# Working through a nanobody interface with a phage excisionase

The target is a putative phage excisionase from Sphingomonadaceae.

Target sequence: MTAETGVVHARYVRIKKFAELTGYTEKAIYHKIENGTWLQGRHYRRAPDGHICIDMEGFYRWVEGAAGPV

Starting nanobody, numbered sequentially along the chain: QVQLQESGGGLVQAGESLRLSCAASGGTFSDYSMGWFRQAPGKEREFVASIGIYGGDTYAMDFVKGRFTISRDNSKNTLYLQMNSLKPEDTAVYYCAALDSLDISAREEEYDYWGQGTQVTVSS

This is the structural model for those sequences.
Amino acid sequence: MTAETGVVHARYVRIKKFAELTGYTEKAIYHKIENGTWLQGRHYRRAPDGHICIDMEGFYRWVEGAAGPV
Amino acid sequence: QVQLQESGGGLVQAGESLRLSCAASGGTFSDYSMGWFRQAPGKEREFVASIGIYGGDTYAMDFVKGRFTISRDNSKNTLYLQMNSLKPEDTAVYYCAALDSLDISAREEEYDYWGQGTQVTVSS
């Protein structure tokens, strides 16, 4: 738990939850992964069960303009 | 609902190649992420590889990386598994499976539709 008994912010979130949190559509998120705009190890990772998990810290850096392609 | 039929299995010698196909009908193939699984005699079915709806997002187990390539042709409603450098331990019944999701999965229990399987036998 963080400072209060409240919110624990996940570093990694699945595509559906990421869409709910950010307002991107699932298709838009998937296209960024497919077309190389988001890179494995930088913006997302694949979990052992095969699911894509978005790295929220990687997303924040991308939004702020700090990261281009690795 | 989609129906799946595998083909391309057979008997080959170690080191040879096979290409498996999985033909889909009765649904919109491009709405499904797809997977290949295999089951060796006396063993549980295990994940081999999966591919997303657009064909660029692929995931494969380490034991087949570099040897097997999953692909799909949405215009032909067909999923493929190119198997190179085959080994006797690759002997199994190979199944294709479809999942109604943009996200792929290695977990067989998440897949909605299954083919009947095609036998691949690799002799030493």
């Amino acid at each position: 738990m963080t400072a209060e008994t409240g919110v624990v912010h996940a570093r990694y979130v699945r595509i559906k939850k990421f869409a709910e949190l950010t307002g991107y559509t699932e298709k838009a998120i998937y296209h960024k992964i497919e077309n190389g705009t988001w890179l494995q190890g930088r913006h997302y990772r694949r979990a052992p069960d095969g699911h894509i998990c978005i790295d929220m810290e990687g997303f924040y850096r991308w939004v702020e303009g700090a990261a281009g392609p690795v | 609902q989609v129906q799946l039929q595998e083909s391309g299995g057979g008997l080959v010698q170690a080191g040879e190649s096979l290409r498996l196909s999985c033909a889909a009908s009765g649904g919109t193939f491009s709405d499904y992420s797809m997977g290949w699984f295999r089951q060796a005699p006396g063993k549980e079915r295990e994940f081999v590889a999966s591919i997303g709806i657009y064909g660029g997002d692929t995931y494969a187990m380490d034991f087949v990386k570099g040897r097997f390539t999953i692909s799909r042709d949405n215009s032909k409603n067909t999923l493929y598994l190119q198997m190179n450098s085959l080994k006797p331990e690759d002997t199994a019944v190979y199944y294709c499976a479809a999942l109604d999701s943009l996200d792929i999965s290695a977990r067989e229990e998440e897949y909605d539709y299954w083919g009947q399987g095609t036998q691949v036998t690799v002799s030493s």

All structures and binding effects here are computed rather than measured, so they may be mistaken.

## The CDR2 and CDR3 loops

What happens when the starting binder takes Y59W in CDR2, along with D103Y and E110D in CDR3?

This candidate is predicted to be damaging. It adds aromatic bulk at 59 and 103, removes a negative charge and shortens the acid at 110. Neither it nor the starting binder can be placed reliably on the target, so contacts cannot explain the result. The parent sequence, meaning the best design so far, stays unchanged.

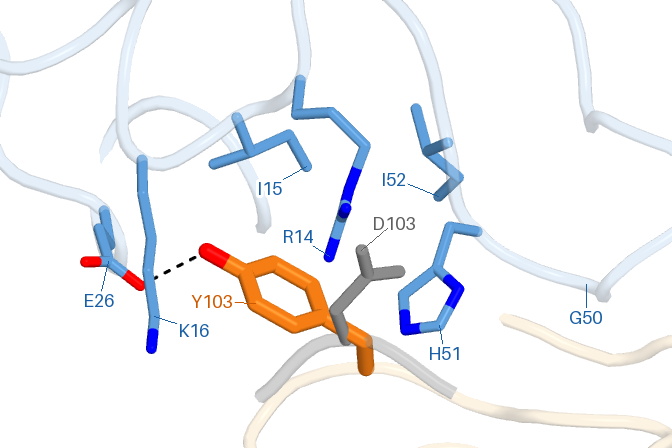
Binder swap D103Y is shown with the old side chain in gray, the new one in orange and target residues, including R14, E26 and H51, in blue. These views use one predicted model apiece and draw its polar contacts as dashes; some don't hold up in repeat predictions, and the text doesn't count them.

How does the binder fare with Y54T, D103Q and E110P?

The combination is predicted to be damaging and is dropped. It removes an aromatic ring and two negative charges, while proline restricts the CDR3 backbone. The binding geometry remains too uncertain to say which change matters.

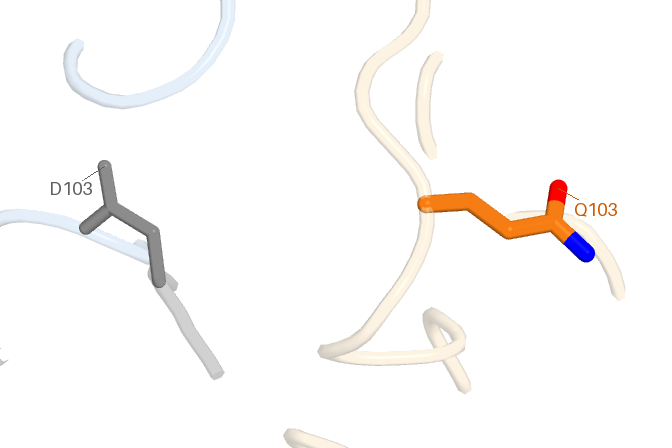
Binder swap D103Q is shown with the old binder laid onto the new pose and no target residue near enough to draw.

What if L102E and I104K put charges into CDR3?

These swaps are predicted to be damaging, and neither is kept. Charged side chains cost more to bury than the hydrophobic ones they replace, but without a dependable model of the complex that explanation is only a guess.

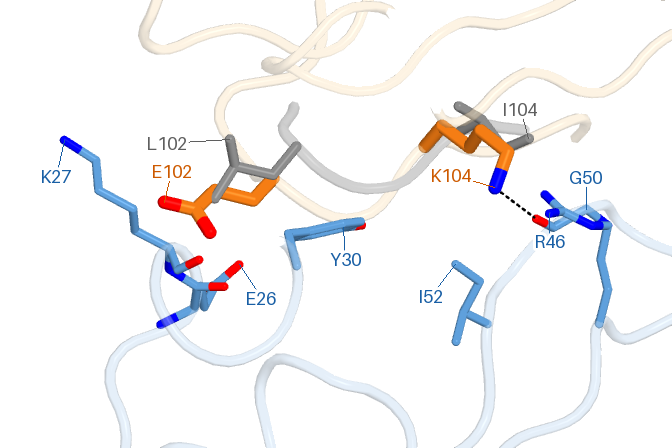
Binder swaps L102E and I104K appear with target E26, K27, Y30, R46, G50 and I52.

What do G56W and Y59L do in CDR2?

They are predicted to be advantageous, and both enter the parent sequence. The binder now has a credible position on the target. Its W56 lies against target Y30, I33 and E34 on a helix, while its L59 rests against target R46. Tryptophan offers a broad surface where glycine has no side chain, and leucine plausibly suits the hydrocarbon stretch of arginine. Their separate contributions are unknown.

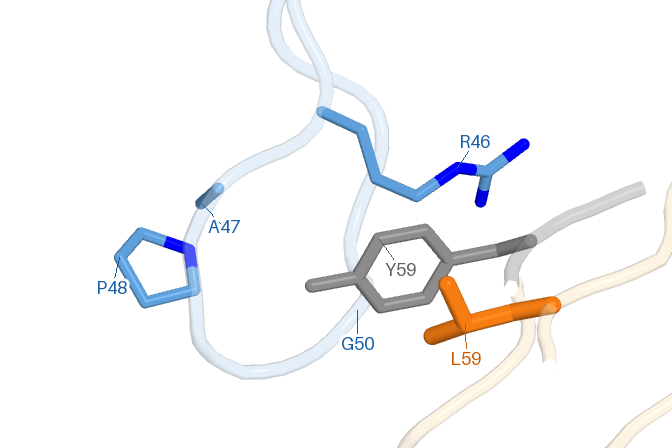
Binder swap Y59L appears with target R46, A47, P48 and G50.

## Around the target helix bearing Y30

What follows from combining I53P, Y54W and E109D?

This candidate is predicted to be advantageous and becomes the parent sequence. Binder Y54 touches target K27, whereas the larger W54 reaches both K27 and Y30. Binder D57 loses its contact with target Y30, and the backbone of binder D103 gains a hydrogen bond to that tyrosine.

Wider aromatic coverage of the helix is a reasonable explanation. Binder positions 53 and 109 make no consistent target contact before or after, though they could affect loop shape.

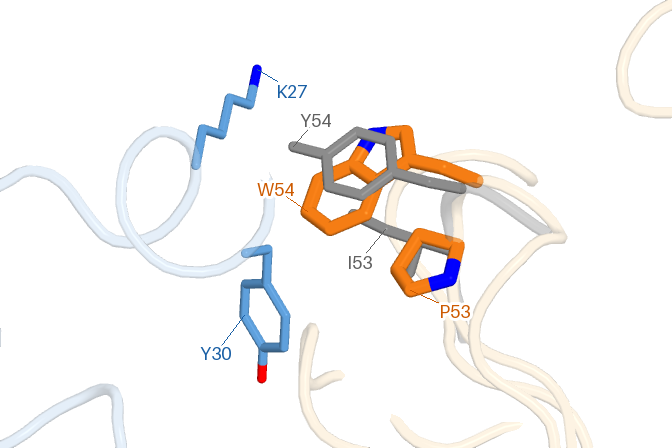
Binder swaps Y54W and I53P appear with target K27 and Y30.

How do S101E and L102F affect the design?

The pair is predicted to be advantageous and is carried forward. Binder S101 has no lasting contact with the target, but E101 forms a salt bridge with target R14. Binder F102 keeps leucine's contacts with target E26 and Y30 and extends them to K27. Either the charge pairing or the broader ring could account for the gain, and both may contribute.

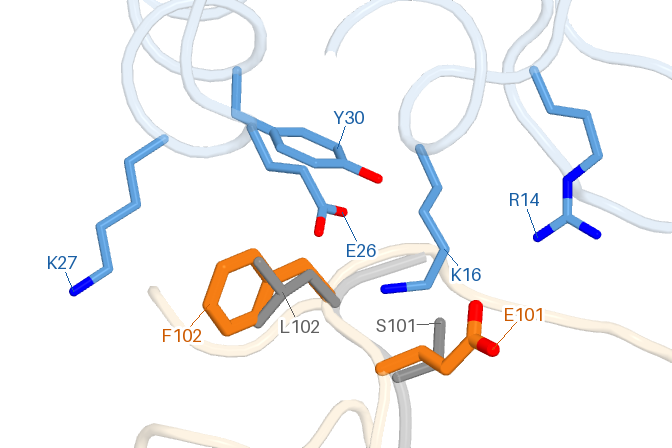
Binder swaps L102F and S101E appear with target R14, K16, E26, K27 and Y30.

What is the effect of W56S together with F102I?

It is predicted to be severely damaging, so the parent sequence stands. Binder S56 hydrogen-bonds to target E34 but gives up tryptophan's packing across Y30, I33 and E34. Binder I102 no longer reaches target K27, and the backbone bond from binder D103 to target Y30 disappears.

Binder D57 and E110 pick up packing against target Y30 and H51, respectively. These gains apparently cannot make up for losing both aromatic surfaces.

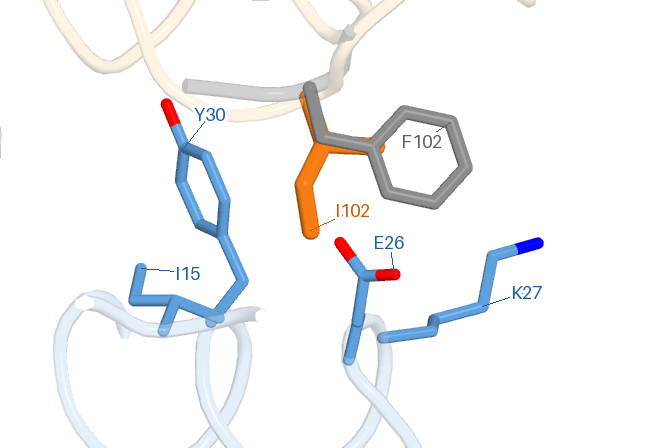
Binder swap F102I appears with target I15, E26, K27 and Y30.

## CDR3 between the helix and target D49 to I52

Where do F102A, D103Y and S105E leave the binder?

This candidate is predicted to be highly damaging and is discarded. In the parent sequence, F102 covers part of the target helix, and S105 only grazes target D49 and H51. Binder D103 forms a salt bridge with target R14 and hydrogen-bonds to target H51 and the backbone of I52.

After the swaps, the complex cannot be modelled with confidence. Removing the ring at 102 and replacing a compact acid with bulky tyrosine are both plausible causes.

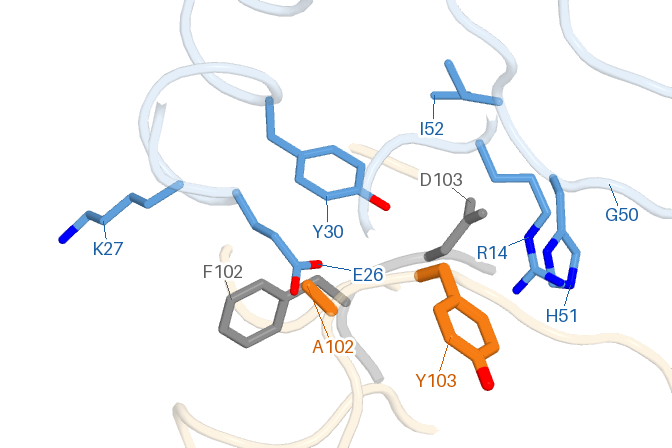
Binder swaps D103Y and F102A appear with target residues including R14, E26, K27, Y30 and H51.

What about D103Q with S105T and A106L?

The set is predicted to be tolerated, with no clear gain, so the parent sequence is retained. Binder Q103 loses the salt bridge to target R14 and the hydrogen bond to H51. It keeps the bonds to target Y30 and the I52 backbone, and adds a side-chain bond to Y30. Binder T105 bonds to the backbone of target D49, and binder L106 leans against that residue.

Elsewhere, binder E101 comes close to the similarly charged target E26, and binder I104 loses its backbone bond to target H51. Gains and losses seem to cancel.

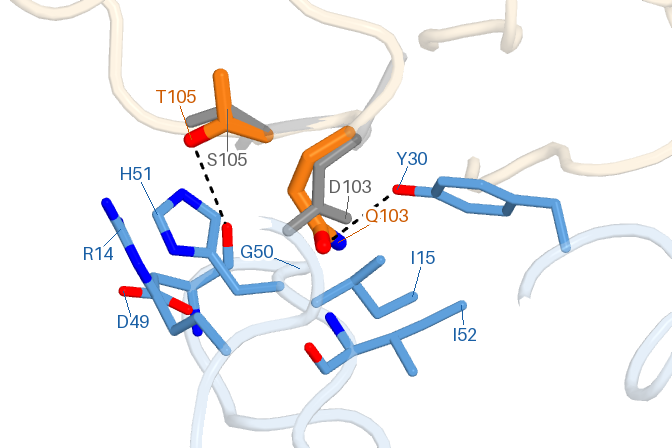
Binder swaps D103Q and S105T appear with target residues including R14, Y30, D49, H51 and I52.

How does a candidate carrying L99M and A106T compare?

These swaps are predicted to be tolerated, leaving the design about level, and are not adopted here. Binder T106 preserves alanine's backbone-to-backbone hydrogen bond with target D49, adds packing and offers its hydroxyl to the D49 backbone. Neither leucine nor methionine at binder position 99 engages the target consistently. Extra contacts do not automatically improve a prediction.

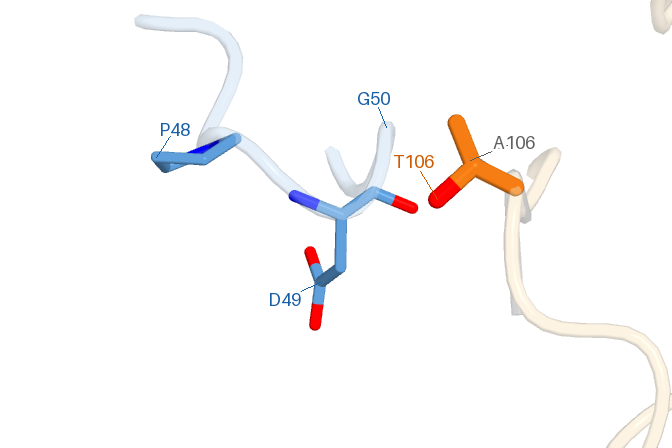
Binder swap A106T appears with target P48, D49 and G50.

What happens when F102E and D103E place two glutamates side by side?

The result is predicted to be severely damaging, and the candidate is rejected. Binder E102 loses the ring's packing against target E26, K27 and Y30 and brings a negative charge near E26. Binder E103 reproduces the contacts of aspartate. Lost packing and repulsion at 102 are the visible suspects, but a cost from the longer acid at 103 cannot be excluded.

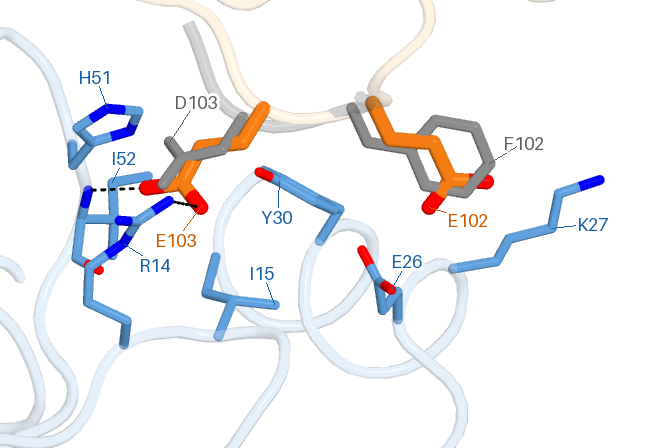
Binder swaps D103E and F102E appear with target residues including R14, E26, K27, Y30 and H51.

How does the binder respond to F102T and S105T?

This pair is predicted to be damaging and is left behind. Binder T102 hydrogen-bonds to target E26, touches Y30 and bonds to it through the backbone, but loses target K27. Binder T105 engages target H51 and the D49 backbone, while binder W56 gains a hydrogen bond to target E34. Because polar groups must give up water to pair, these bonds may be worth less than the lost aromatic packing.

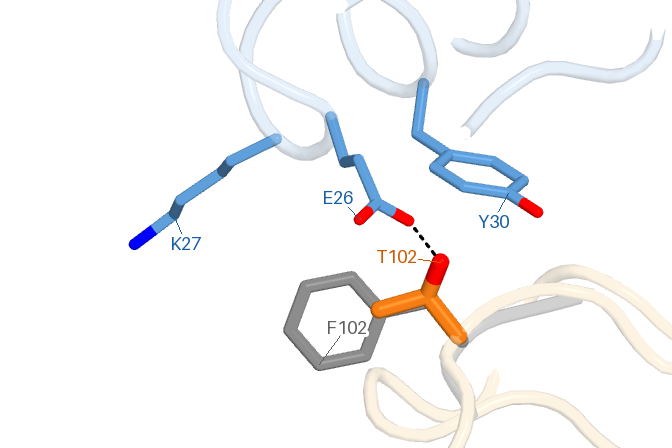
Binder swap F102T appears with target E26, K27 and Y30.

What comes of W54M, F102N and E110L together?

They are predicted to be strongly damaging, and the parent sequence is kept. Its W54 and F102 both lie against target K27 and Y30, and its E110 bonds to target H51 while sitting near the negative D49. The candidate has no trustworthy binding geometry. Any relief from removing that like charge is presumably outweighed by losing the rings, the hydrogen bond or both.

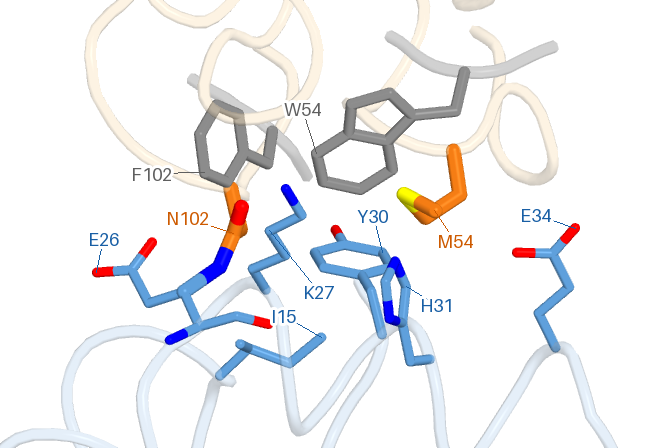
Binder swaps F102N and W54M appear with target residues including E26, K27, Y30, H31 and E34.

What if CDR3 instead receives E101Y, A106H and E110S?

This candidate is predicted to be severely damaging and goes no further. It removes the binder acids that pair with target R14 and H51, and puts a ring where the binder backbone meets target D49. No reliable placement survives, so the cause cannot be narrowed down. Binder W54, W56 and F102 are all still present, which suggests that they are insufficient on their own.

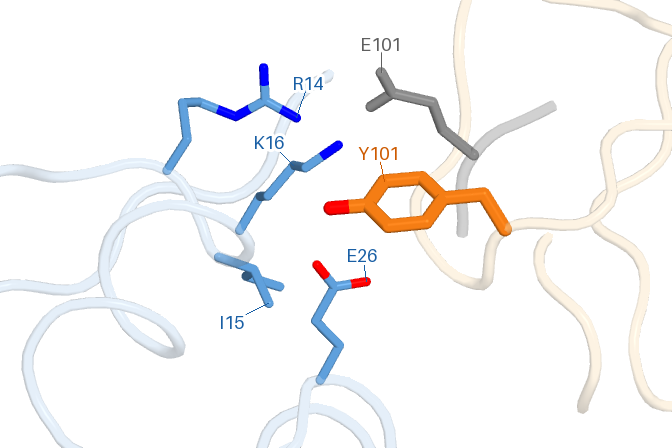
Binder swap E101Y appears with target R14, I15, K16 and E26.

What is the result of moving an aspartate along the loop with D103I and S105D?

The move is predicted to be highly damaging and is not kept. Isoleucine cannot make the side-chain bonds of binder D103 to target R14, H51 and I52, and an acid at binder position 105 might repel target D49. Both ideas rest on the parent structure, since this candidate's position on the target is uncertain.

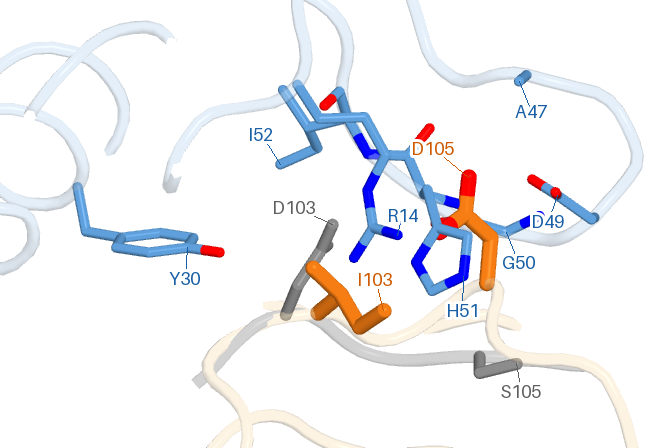
Binder swaps D103I and S105D are laid onto the earlier design's pose, with target residues including R14, D49, H51 and I52.

## Both loops and the target segment from R46 to I52

What happens when G52N accompanies L99M and A106T?

The combination is predicted to be advantageous, and all three swaps join the parent sequence. Binder T106 again adds packing and a hydrogen bond at target D49, while binder W54 loses contact with target K27.

L99M and A106T together make little difference to the same parent, so G52N appears to tip the balance in their company. Yet binder position 52, like 99, has no persistent target contact before or after. An effect on CDR2 shape is possible, but the contacts do not explain the gain.

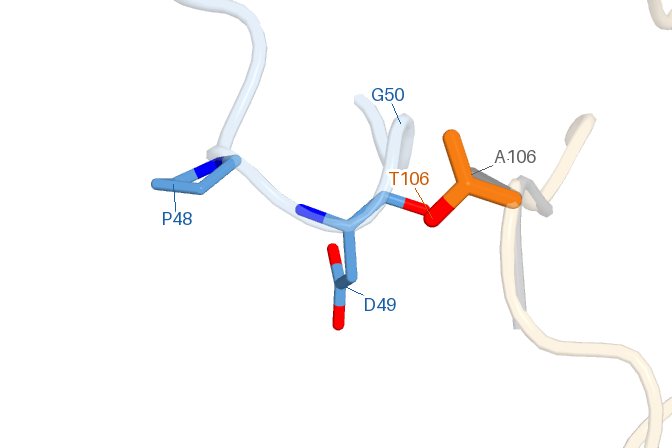
Binder swap A106T is drawn in this candidate with target P48, D49 and G50.

How do L59I and R107P fare?

They are predicted to be damaging, so the parent sequence holds. Binder position 59 still rests against target R46, and position 107 against target D49, leaving no obvious cause among the contacts. Isoleucine's branching may fit less well, or proline may strain CDR3 while removing a positive charge near an acid.

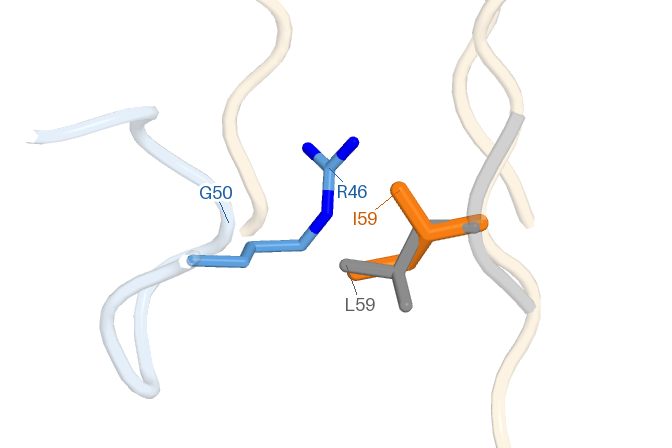
Binder swap L59I appears with target R46 and G50.

What do the charge-preserving swaps D103E and R107K do?

The pair is predicted to be severely damaging and is not adopted. Binder E103 retains aspartate's contacts with target R14, Y30, H51 and I52, and binder K107 still touches target D49. Binder E101 even gains a salt bridge with target K16. These contacts do not account for the loss, and neither swap can be blamed alone.

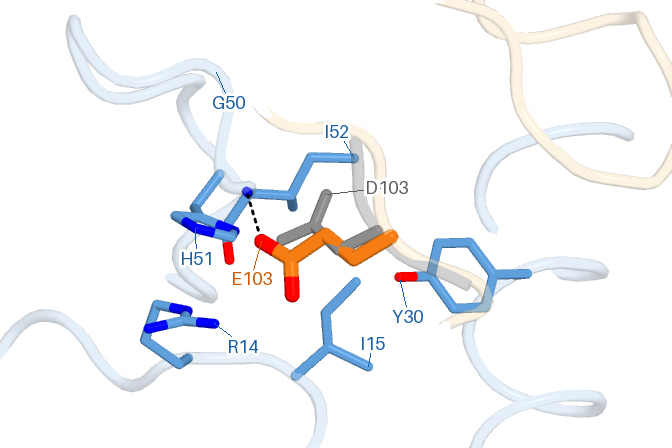
Binder swap D103E appears with target R14, I15, Y30, G50, H51 and I52.

## The whole interface

The best design carries G52N, I53P, Y54W, G56W, Y59L, L99M, S101E, L102F, A106T and E109D. Together these swaps are predicted to be highly advantageous over the start, with moderate confidence in the modelled interface.

Final sequence: QVQLQESGGGLVQAGESLRLSCAASGGTFSDYSMGWFRQAPGKEREFVASINPWGWDTLAMDFVKGRFTISRDNSKNTLYLQMNSLKPEDTAVYYCAAMDEFDISTREDEYDYWGQGTQVTVSS

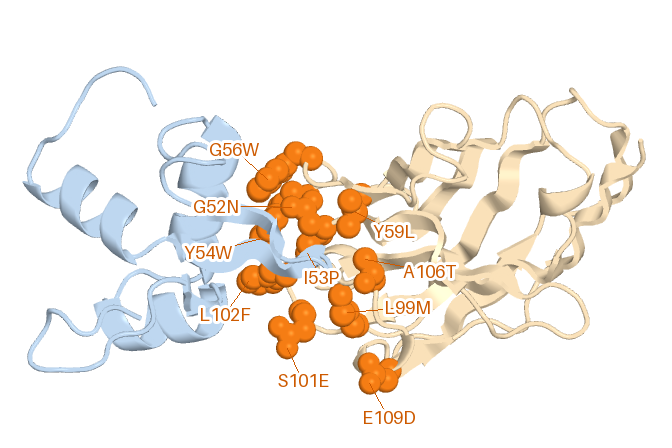
The whole final complex shows the target in pale blue and the binder in pale orange, with side chains that differ from the start as orange spheres.

The predictions favor broad aromatic side chains against the target helix. Binder W54, W56 and F102 all meet target Y30, with W56 extending to target I33 and E34, and F102 to target E26 and K27. Every candidate that replaces F102 does worse, although each includes another swap.

Beside the helix, they favor a polar network centered on binder D103, which reaches target R14, Y30, H51 and I52. Glutamine is tolerated there in one combination. Binder I104 bonds through its backbone to target H51, which binder E110 also engages. Binder T106 and R107 meet target D49, while binder D57 and L59 offer target R46 a salt bridge and hydrophobic packing. Binder E101 remains, but its earlier salt bridge is not among the final contacts.

The predictions argue against combinations that shrink the aromatic residues, put an acid beside target E26, or place tyrosine, isoleucine or glutamate at binder position 103. They favor preserving the aromatic patch and the polar network together over trading either for new hydrogen bonds.